# A nanobody against a DUF4398 domain-containing protein

The target, a DUF4398 domain-containing protein from Bacteroidota, has this sequence: MRPTILTLLFFSVTFVVKAQSSNCNMSVTYSEMAFETYKKAYKTSDQDEMTVLLKKAVEESEQASAYALICNCQIAKNYALNAVTFGKKATKESDISEAKKLSKQAMNMSLDVMTATPNCKQ

The starting nanobody (VHH) has this sequence: QVQLQESGGGLVQPGGSLRLSCAASGSISSIIITGWYRQVPGKERELVATIPRTDVTKFADSARGRFTISRGNAKNTVYLQMNNLKPEDTAVYYCWSIVLLGELGETWGQGTQVTVSS

Co-folded model of the target and the binder:
Amino acid sequence: MRPTILTLLFFSVTFVVKAQSSNCNMSVTYSEMAFETYKKAYKTSDQDEMTVLLKKAVEESEQASAYALICNCQIAKNYALNAVTFGKKATKESDISEAKKLSKQAMNMSLDVMTATPNCKQ
Amino acid sequence: QVQLQESGGGLVQPGGSLRLSCAASGSISSIIITGWYRQVPGKERELVATIPRTDVTKFADSARGRFTISRGNAKNTVYLQMNNLKPEDTAVYYCWSIVLLGELGETWGQGTQVTVSS
């Protein structure tokens, strides 16, 4: 193998990573934030605190879905929208145990965004 | 439904400034992101800048440092301030939003021409 071929492949990989990263990375970032916020909502026993956290997490999941749309990542978009759905249901739930189950489902959808996004083409 | 109306385009000399405005009407509380695309004839639209409901903004590399995106006090208007304009900034500029009304969708303005020429 010639060293010149290896050097060219390295440059090509570098440019591709830079060109792909911006909007799909934002979807991952917002889903990481949502995951942590849903996790805090899952752990609290204060329902007023849970409601504040769930509303924040829903906004973070909405942002993740928008950036997944921008980067043409349909699977990540759908997972992020599912997190929005579970988060909104959790916000409306008066039974804290059921709200926590819904928060856990939103956490799982947020993790699925992070897992799916690296496999999307731009 | 959400409708977008751009204004503020025009002819400007290199190094000059323009401020584009995008007025949203309709279900504006359902807007998640507003931003600007531009399109040079014969080329694909490219994203210039976004402003989500939060304050975190994002710019294309070519616009970073020269352009500022902001939201008006009434929150139904978004501005693109373009400084130190170059001939390569000549394009049709489109306001655009992502909206969540049951499902996620996009809406576009009609576009405003920006021409940078001496």

The site lies on the target's helices, where the hydrophobic A66, Y67, L69, I70 and L81 sit alongside the polar E62, Q63, S65 and K77. The binder initially meets it with I32 and I33 from CDR1, T50 and R53 from CDR2, and W96, I98, L100 and L104 from CDR3. Numbering is sequential along each chain and follows no antibody scheme.

All structures and outcomes here are computed, and none has been confirmed by experiment. Every edit is to the binder, and each design is built on and compared with the best design so far.

## V56W and L104H

With V56W and L104H, predicted affinity decreases. Binder V56 only grazes target Y30, while L104 rests against target S65, L69, K77 and L81. Polar histidine may suit that largely nonpolar surface poorly, but the variant has no reliable pose and the added bulk at 56 could also matter.

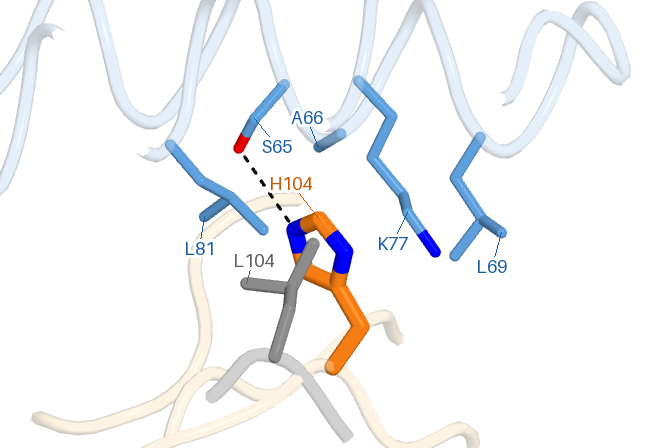
L104H near target S65, L69, K77 and L81, with the old side chain gray, the new one orange and target residues blue. The close-ups each come from a single predicted structure, whose polar contacts are dashed; the description keeps to bonds found in a majority of the models.

## T50V and L104N

The pair T50V and L104N is computed to be unfavorable. Valine lacks the hydroxyl through which binder T50 hydrogen-bonds to target Y67, and asparagine puts an amide where leucine meets target L69 and L81. The binder cannot be placed with confidence, and either edit could be responsible.

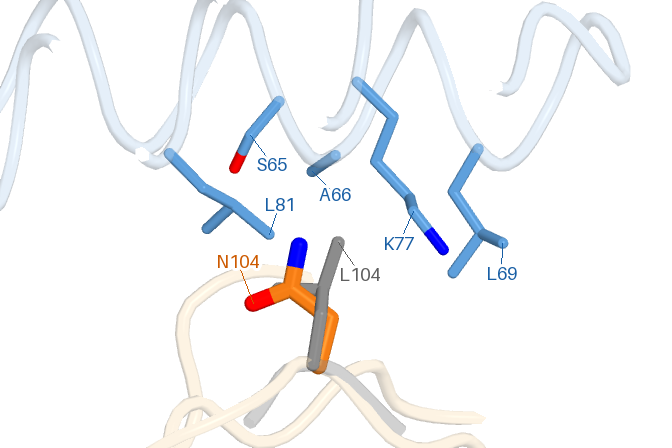
L104N laid onto the earlier pose, near target S65, L69, K77 and L81.

## I32H and L100N

Combining I32H with L100N is expected to reduce affinity. Binder I32 lies against target E62 and Q63, its backbone hydrogen-bonded to Q63, and L100 touches target E62 and L81. Even polar neighbours offer methylene groups to pack against, which may explain a preference for aliphatic residues, though the new pose is uncertain.

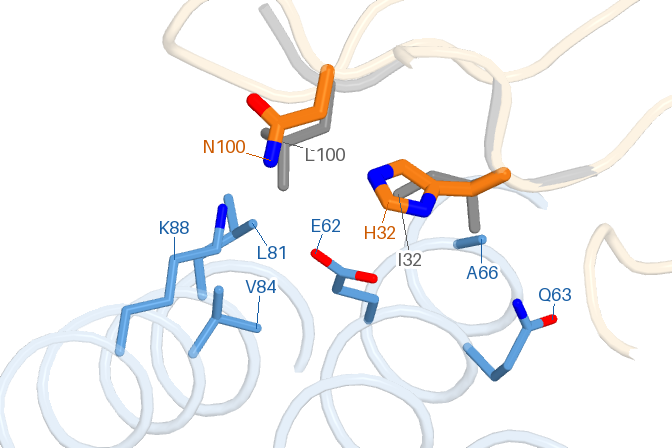
I32H and L100N laid onto the earlier pose, near target E62, Q63, A66 and L81.

## I32T and E106V

The modelled interface deteriorates with I32T and E106V. Threonine keeps the branching of binder I32 but offers target E62 and Q63 less nonpolar surface. Valine removes the charge of E106, which only brushes target L69. No dependable pose emerges to distinguish their effects.

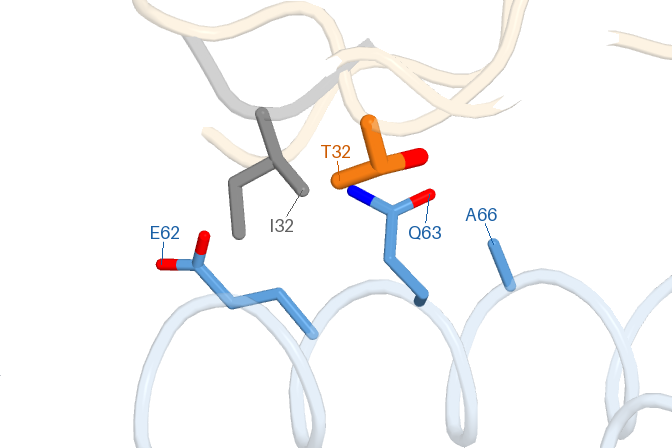
I32T beside target E62, Q63 and A66.

## T50R and L100T

T50R with L100T is predicted to destabilize the complex. A long, charged arginine replaces the small hydrogen-bond partner of target Y67, and threonine shortens the side chain that reaches target L81. Crowding and lost packing are both plausible, but the pose is unresolved.

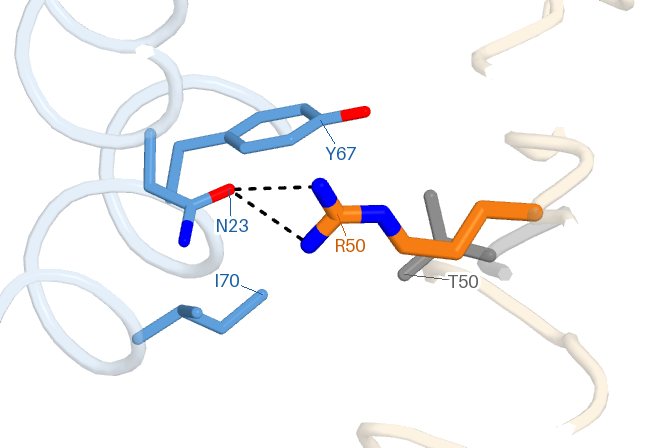
T50R beside target N23, Y67 and I70.

## I33F and T54V

For I33F and T54V, predicted affinity decreases. Binder I33 fits against target Q63, A66 and Y67, whereas T54 has no consistent partner. A rigid ring at 33 may be hard to accommodate, although there is no trustworthy pose to confirm this.

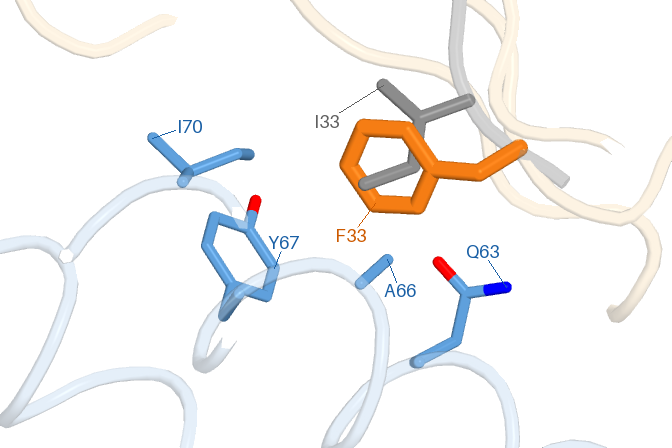
I33F beside target Q63, A66, Y67 and I70.

## I32N and R53H

Making I32N and R53H together is computed to be unfavorable. Asparagine makes another polar replacement beside target Q63, and the shorter, mostly neutral histidine is unlikely to keep the salt bridge from binder R53 to target E62. The binder's position becomes uncertain.

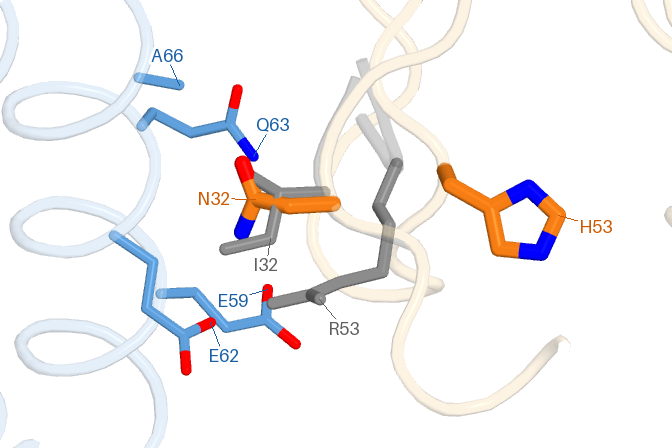
I32N and R53H laid onto the earlier pose, near target E59, E62, Q63 and A66.

## T50V and I98W

T50V paired with I98W is expected to reduce affinity. Binder I98 nestles against target A66, L69 and I70, where tryptophan may be too large. The hydroxyl that bonds to target Y67 is also gone, and no reliable pose tells these explanations apart.

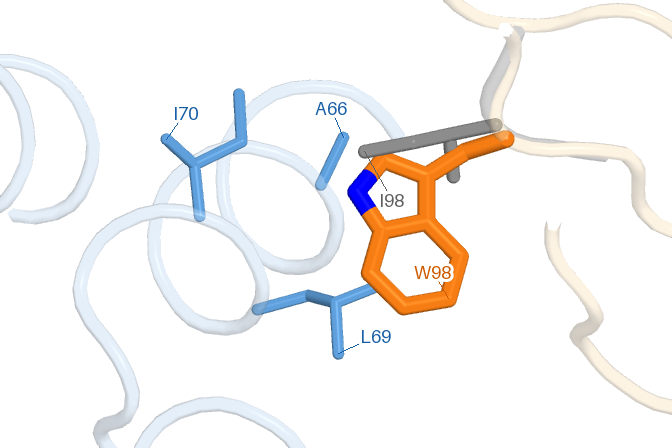
I98W laid onto the earlier pose, near target A66, L69 and I70.

## I32V and L104D

With I32V and L104D, the modelled interface deteriorates. Valine trims a carbon from the contact with target E62 and Q63. Aspartate might pair with target K77, but would bring a charge next to target L69 and L81. The model settles on no clear pose, and the starting sequence remains the best design so far.

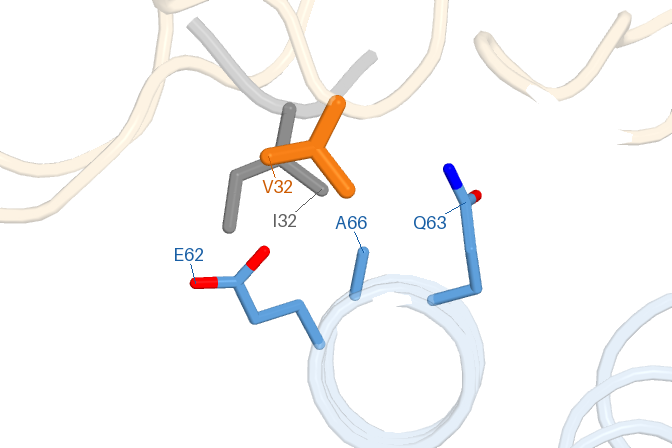
I32V beside target E62, Q63 and A66.

## R53Q and T54R

With R53Q and T54R, predicted affinity increases greatly. Binder position 53 gives up its salt bridge to target E62, and the glutamine just skims target Q63. Position 54, previously without a steady contact, now forms salt bridges with target E59 and E62, suggesting that arginine is well placed there to serve this acidic patch.

The pose also shifts, bringing binder P52 against target Q63, V56 against target K56 and F59 against target M33. The gain belongs to the pair of edits, and both carry forward.

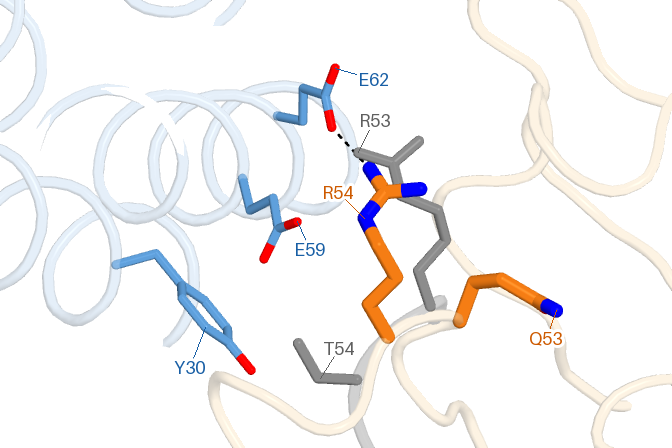
T54R and R53Q near target Y30, E59 and E62.

## V56P and I98P

V56P and I98P are predicted to destabilize the complex severely. Binder V56 now lies against target K56 and E59, and I98 against target A66, L69 and I70. Proline restricts the backbone and removes its amide hydrogen, so either loop could be distorted. No credible pose remains.

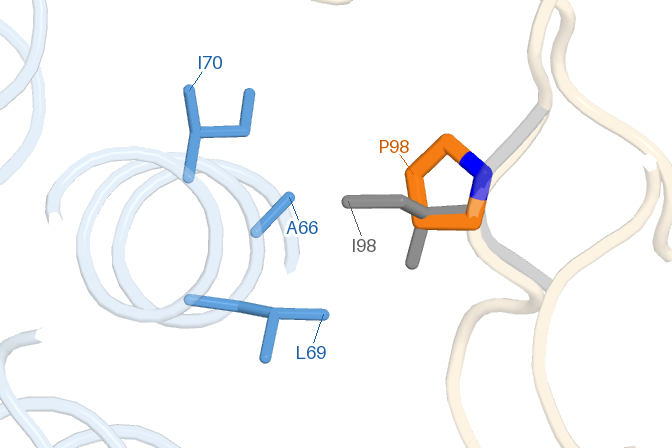
I98P laid onto the earlier pose, near target A66, L69 and I70.

## T50V

On its own, T50V is computed to be unfavorable. Valine still touches target Y67 but cannot hydrogen-bond to it. Binder V56 gains contact with target Y30 and leaves target K56, while binder P52 and F59 lose target Q63 and M33, respectively. The hydroxyl appears to help position CDR2 in this pose.

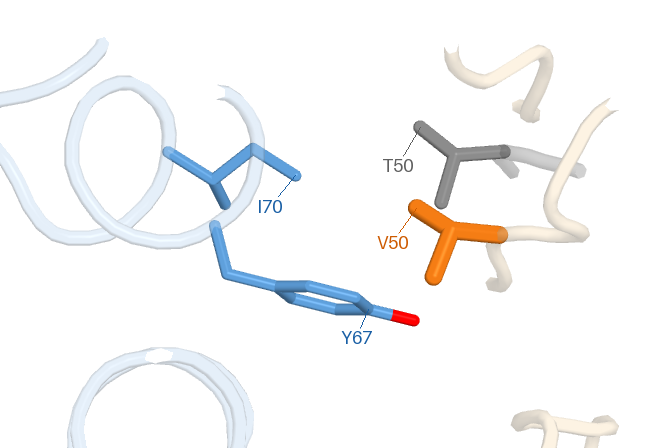
T50V beside target Y67 and I70.

## F59L

F59L is expected to reduce affinity. The binder's phenylalanine spans target M26, T29, Y30 and M33, whereas leucine reaches only M33. Binder V56 also loses target K56. The broad ring probably covers this surface better than a smaller aliphatic group.

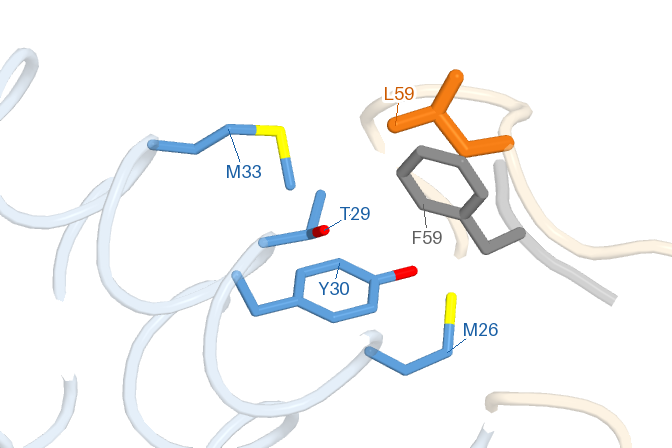
F59L beside target M26, T29, Y30 and M33.

## P52D and W96Y

The modelled interface improves markedly with P52D and W96Y. Where proline touched only target Q63, aspartate keeps that contact and also packs against and hydrogen-bonds to target Y30 and Y67. Tyrosine hydroxyls are good donors for a carboxylate. Binder Y96 meets target I70 more lightly than tryptophan did.

The pose moves again. Binder I33 gains target I70, Q53 settles against target Q63, and R54 now packs against target Y30 and E60, with salt bridges to E59 and E60. The hydrogen bonds from binder T50 and the I32 backbone disappear, as does R54's packing against E59. D52 offers the more visible explanation, but neither edit is tested alone, and both are kept.

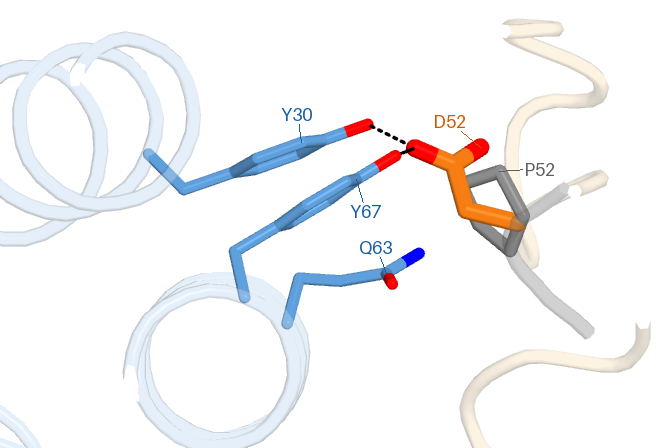
P52D beside target Y30, Q63 and Y67.

## I32T and L104R

For I32T and L104R, predicted affinity decreases sharply. Threonine reduces the nonpolar surface facing target E62, Q63 and A66. Arginine brings a positive charge near target K77 and the leucines L69 and L81. Repulsion or poorer packing could contribute, though the pose is too uncertain to say.

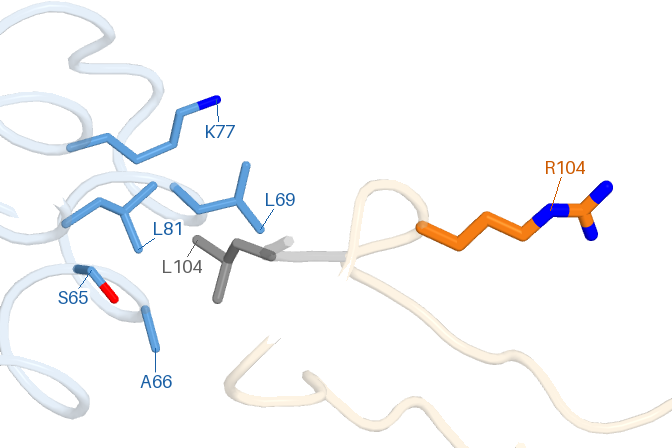
L104R laid onto the earlier pose, near target S65, A66, L69, K77 and L81.

## R54D

R54D is computed to be strongly unfavorable. The salt bridges to target E59 and E60 vanish, and aspartate makes only glancing contact with target Y30 and Q63. This lone edit shows that position 54 matters, probably through both charge and reach.

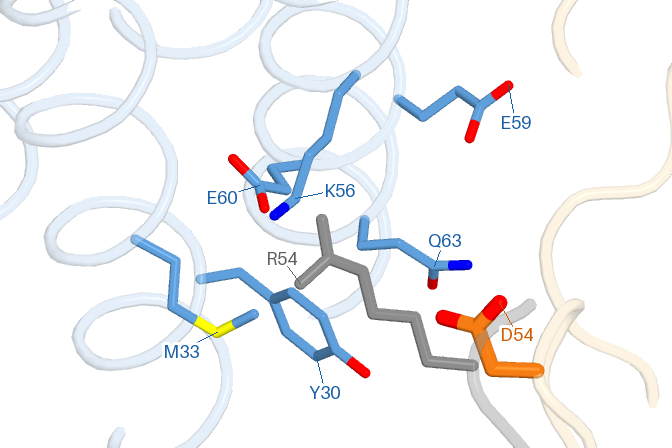
R54D near target Y30, E59, E60 and Q63.

## Q53I and R54K

Q53I with R54K is expected to reduce affinity substantially. Isoleucine preserves the contact with target Q63, while binder I32 trades packing against Q63 for a backbone hydrogen bond. Lysine still touches target Y30 but forms no salt bridge with E59 or E60. Charge alone may be insufficient without arginine's broad guanidinium group, although Q53I could share the cost.

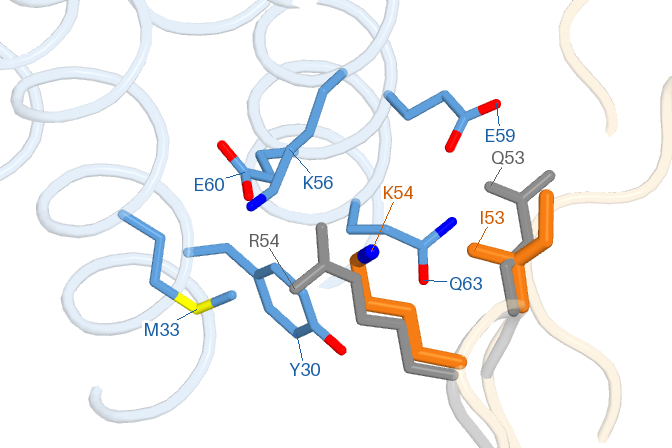
R54K and Q53I near target Y30, E59, E60 and Q63.

## I32R and D52S

Together, I32R and D52S are predicted to destabilize the complex greatly. Arginine could in principle pair with target E62, but it replaces compact packing against E62, Q63 and A66. Serine is probably too short to reproduce aspartate's bonds to target Y30 and Y67. The variant has no well-defined pose.

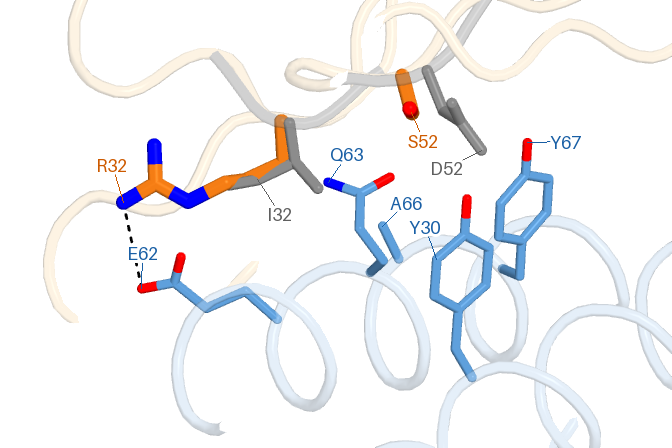
I32R and D52S near target Y30, E62, Q63, A66 and Y67.

## Q53R

With Q53R, predicted affinity increases, and the edit is kept. Glutamine lay against target Q63, whereas arginine packs against target E59 and forms a salt bridge with E62. This restores the starting residue, now beside binder R54, which holds target E59 and E60. The acidic patch appears able to use both arginines.

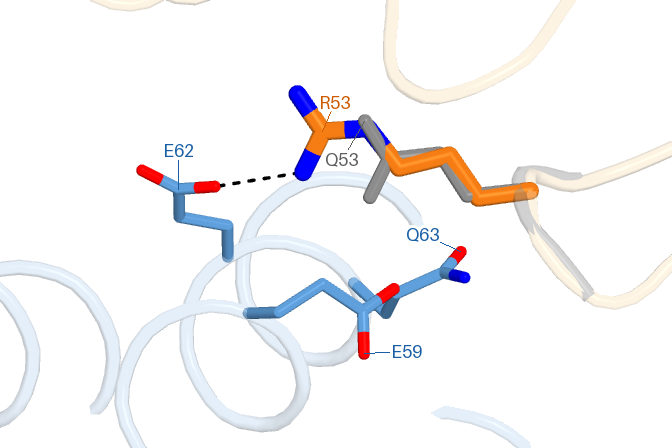
Q53R beside target E59, E62 and Q63.

## The design with P52D, T54R and W96Y

The best design overall differs from the start by P52D, T54R and W96Y. Its predicted affinity is much higher, and its interface is modelled with confidence.

Its sequence is: QVQLQESGGGLVQPGGSLRLSCAASGSISSIIITGWYRQVPGKERELVATIDRRDVTKFADSARGRFTISRGNAKNTVYLQMNNLKPEDTAVYYCYSIVLLGELGETWGQGTQVTVSS

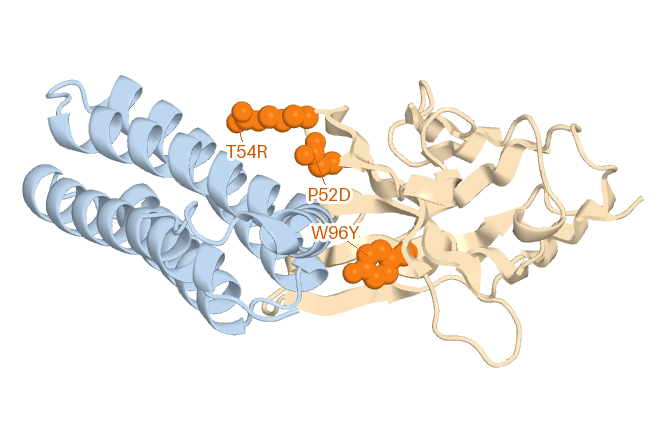
The final complex, with the target pale blue, the binder pale orange and the side chains that differ from the start as orange spheres.

## What this target wants

The predictions favor arginines at binder positions 53 and 54, facing target E59, E60 and E62, and an aspartate at 52 to accept hydrogen bonds from target Y30 and Y67. Both arginines have support from single edits, while D52 arrives together with Y96.

They also favor keeping the aliphatic contacts: binder I32 against target E62, Q63 and A66, I33 and I98 on the surface around target A66 and I70, and L100 and L104 against target L81. Binder K58 and E106 add contacts with target M26 and L69, respectively. T50 and F59 each outperform their lone replacement in an earlier pose, though neither is a main contact in the final one.

The predictions argue against an acidic residue at 54, and probably lysine too. They also discourage smaller or polar residues at 32, polar or charged ones at 100 and 104, bulky rings at 33 and 98, and proline at 56 and 98. These last cautions come from paired edits without reliable poses, so each is provisional.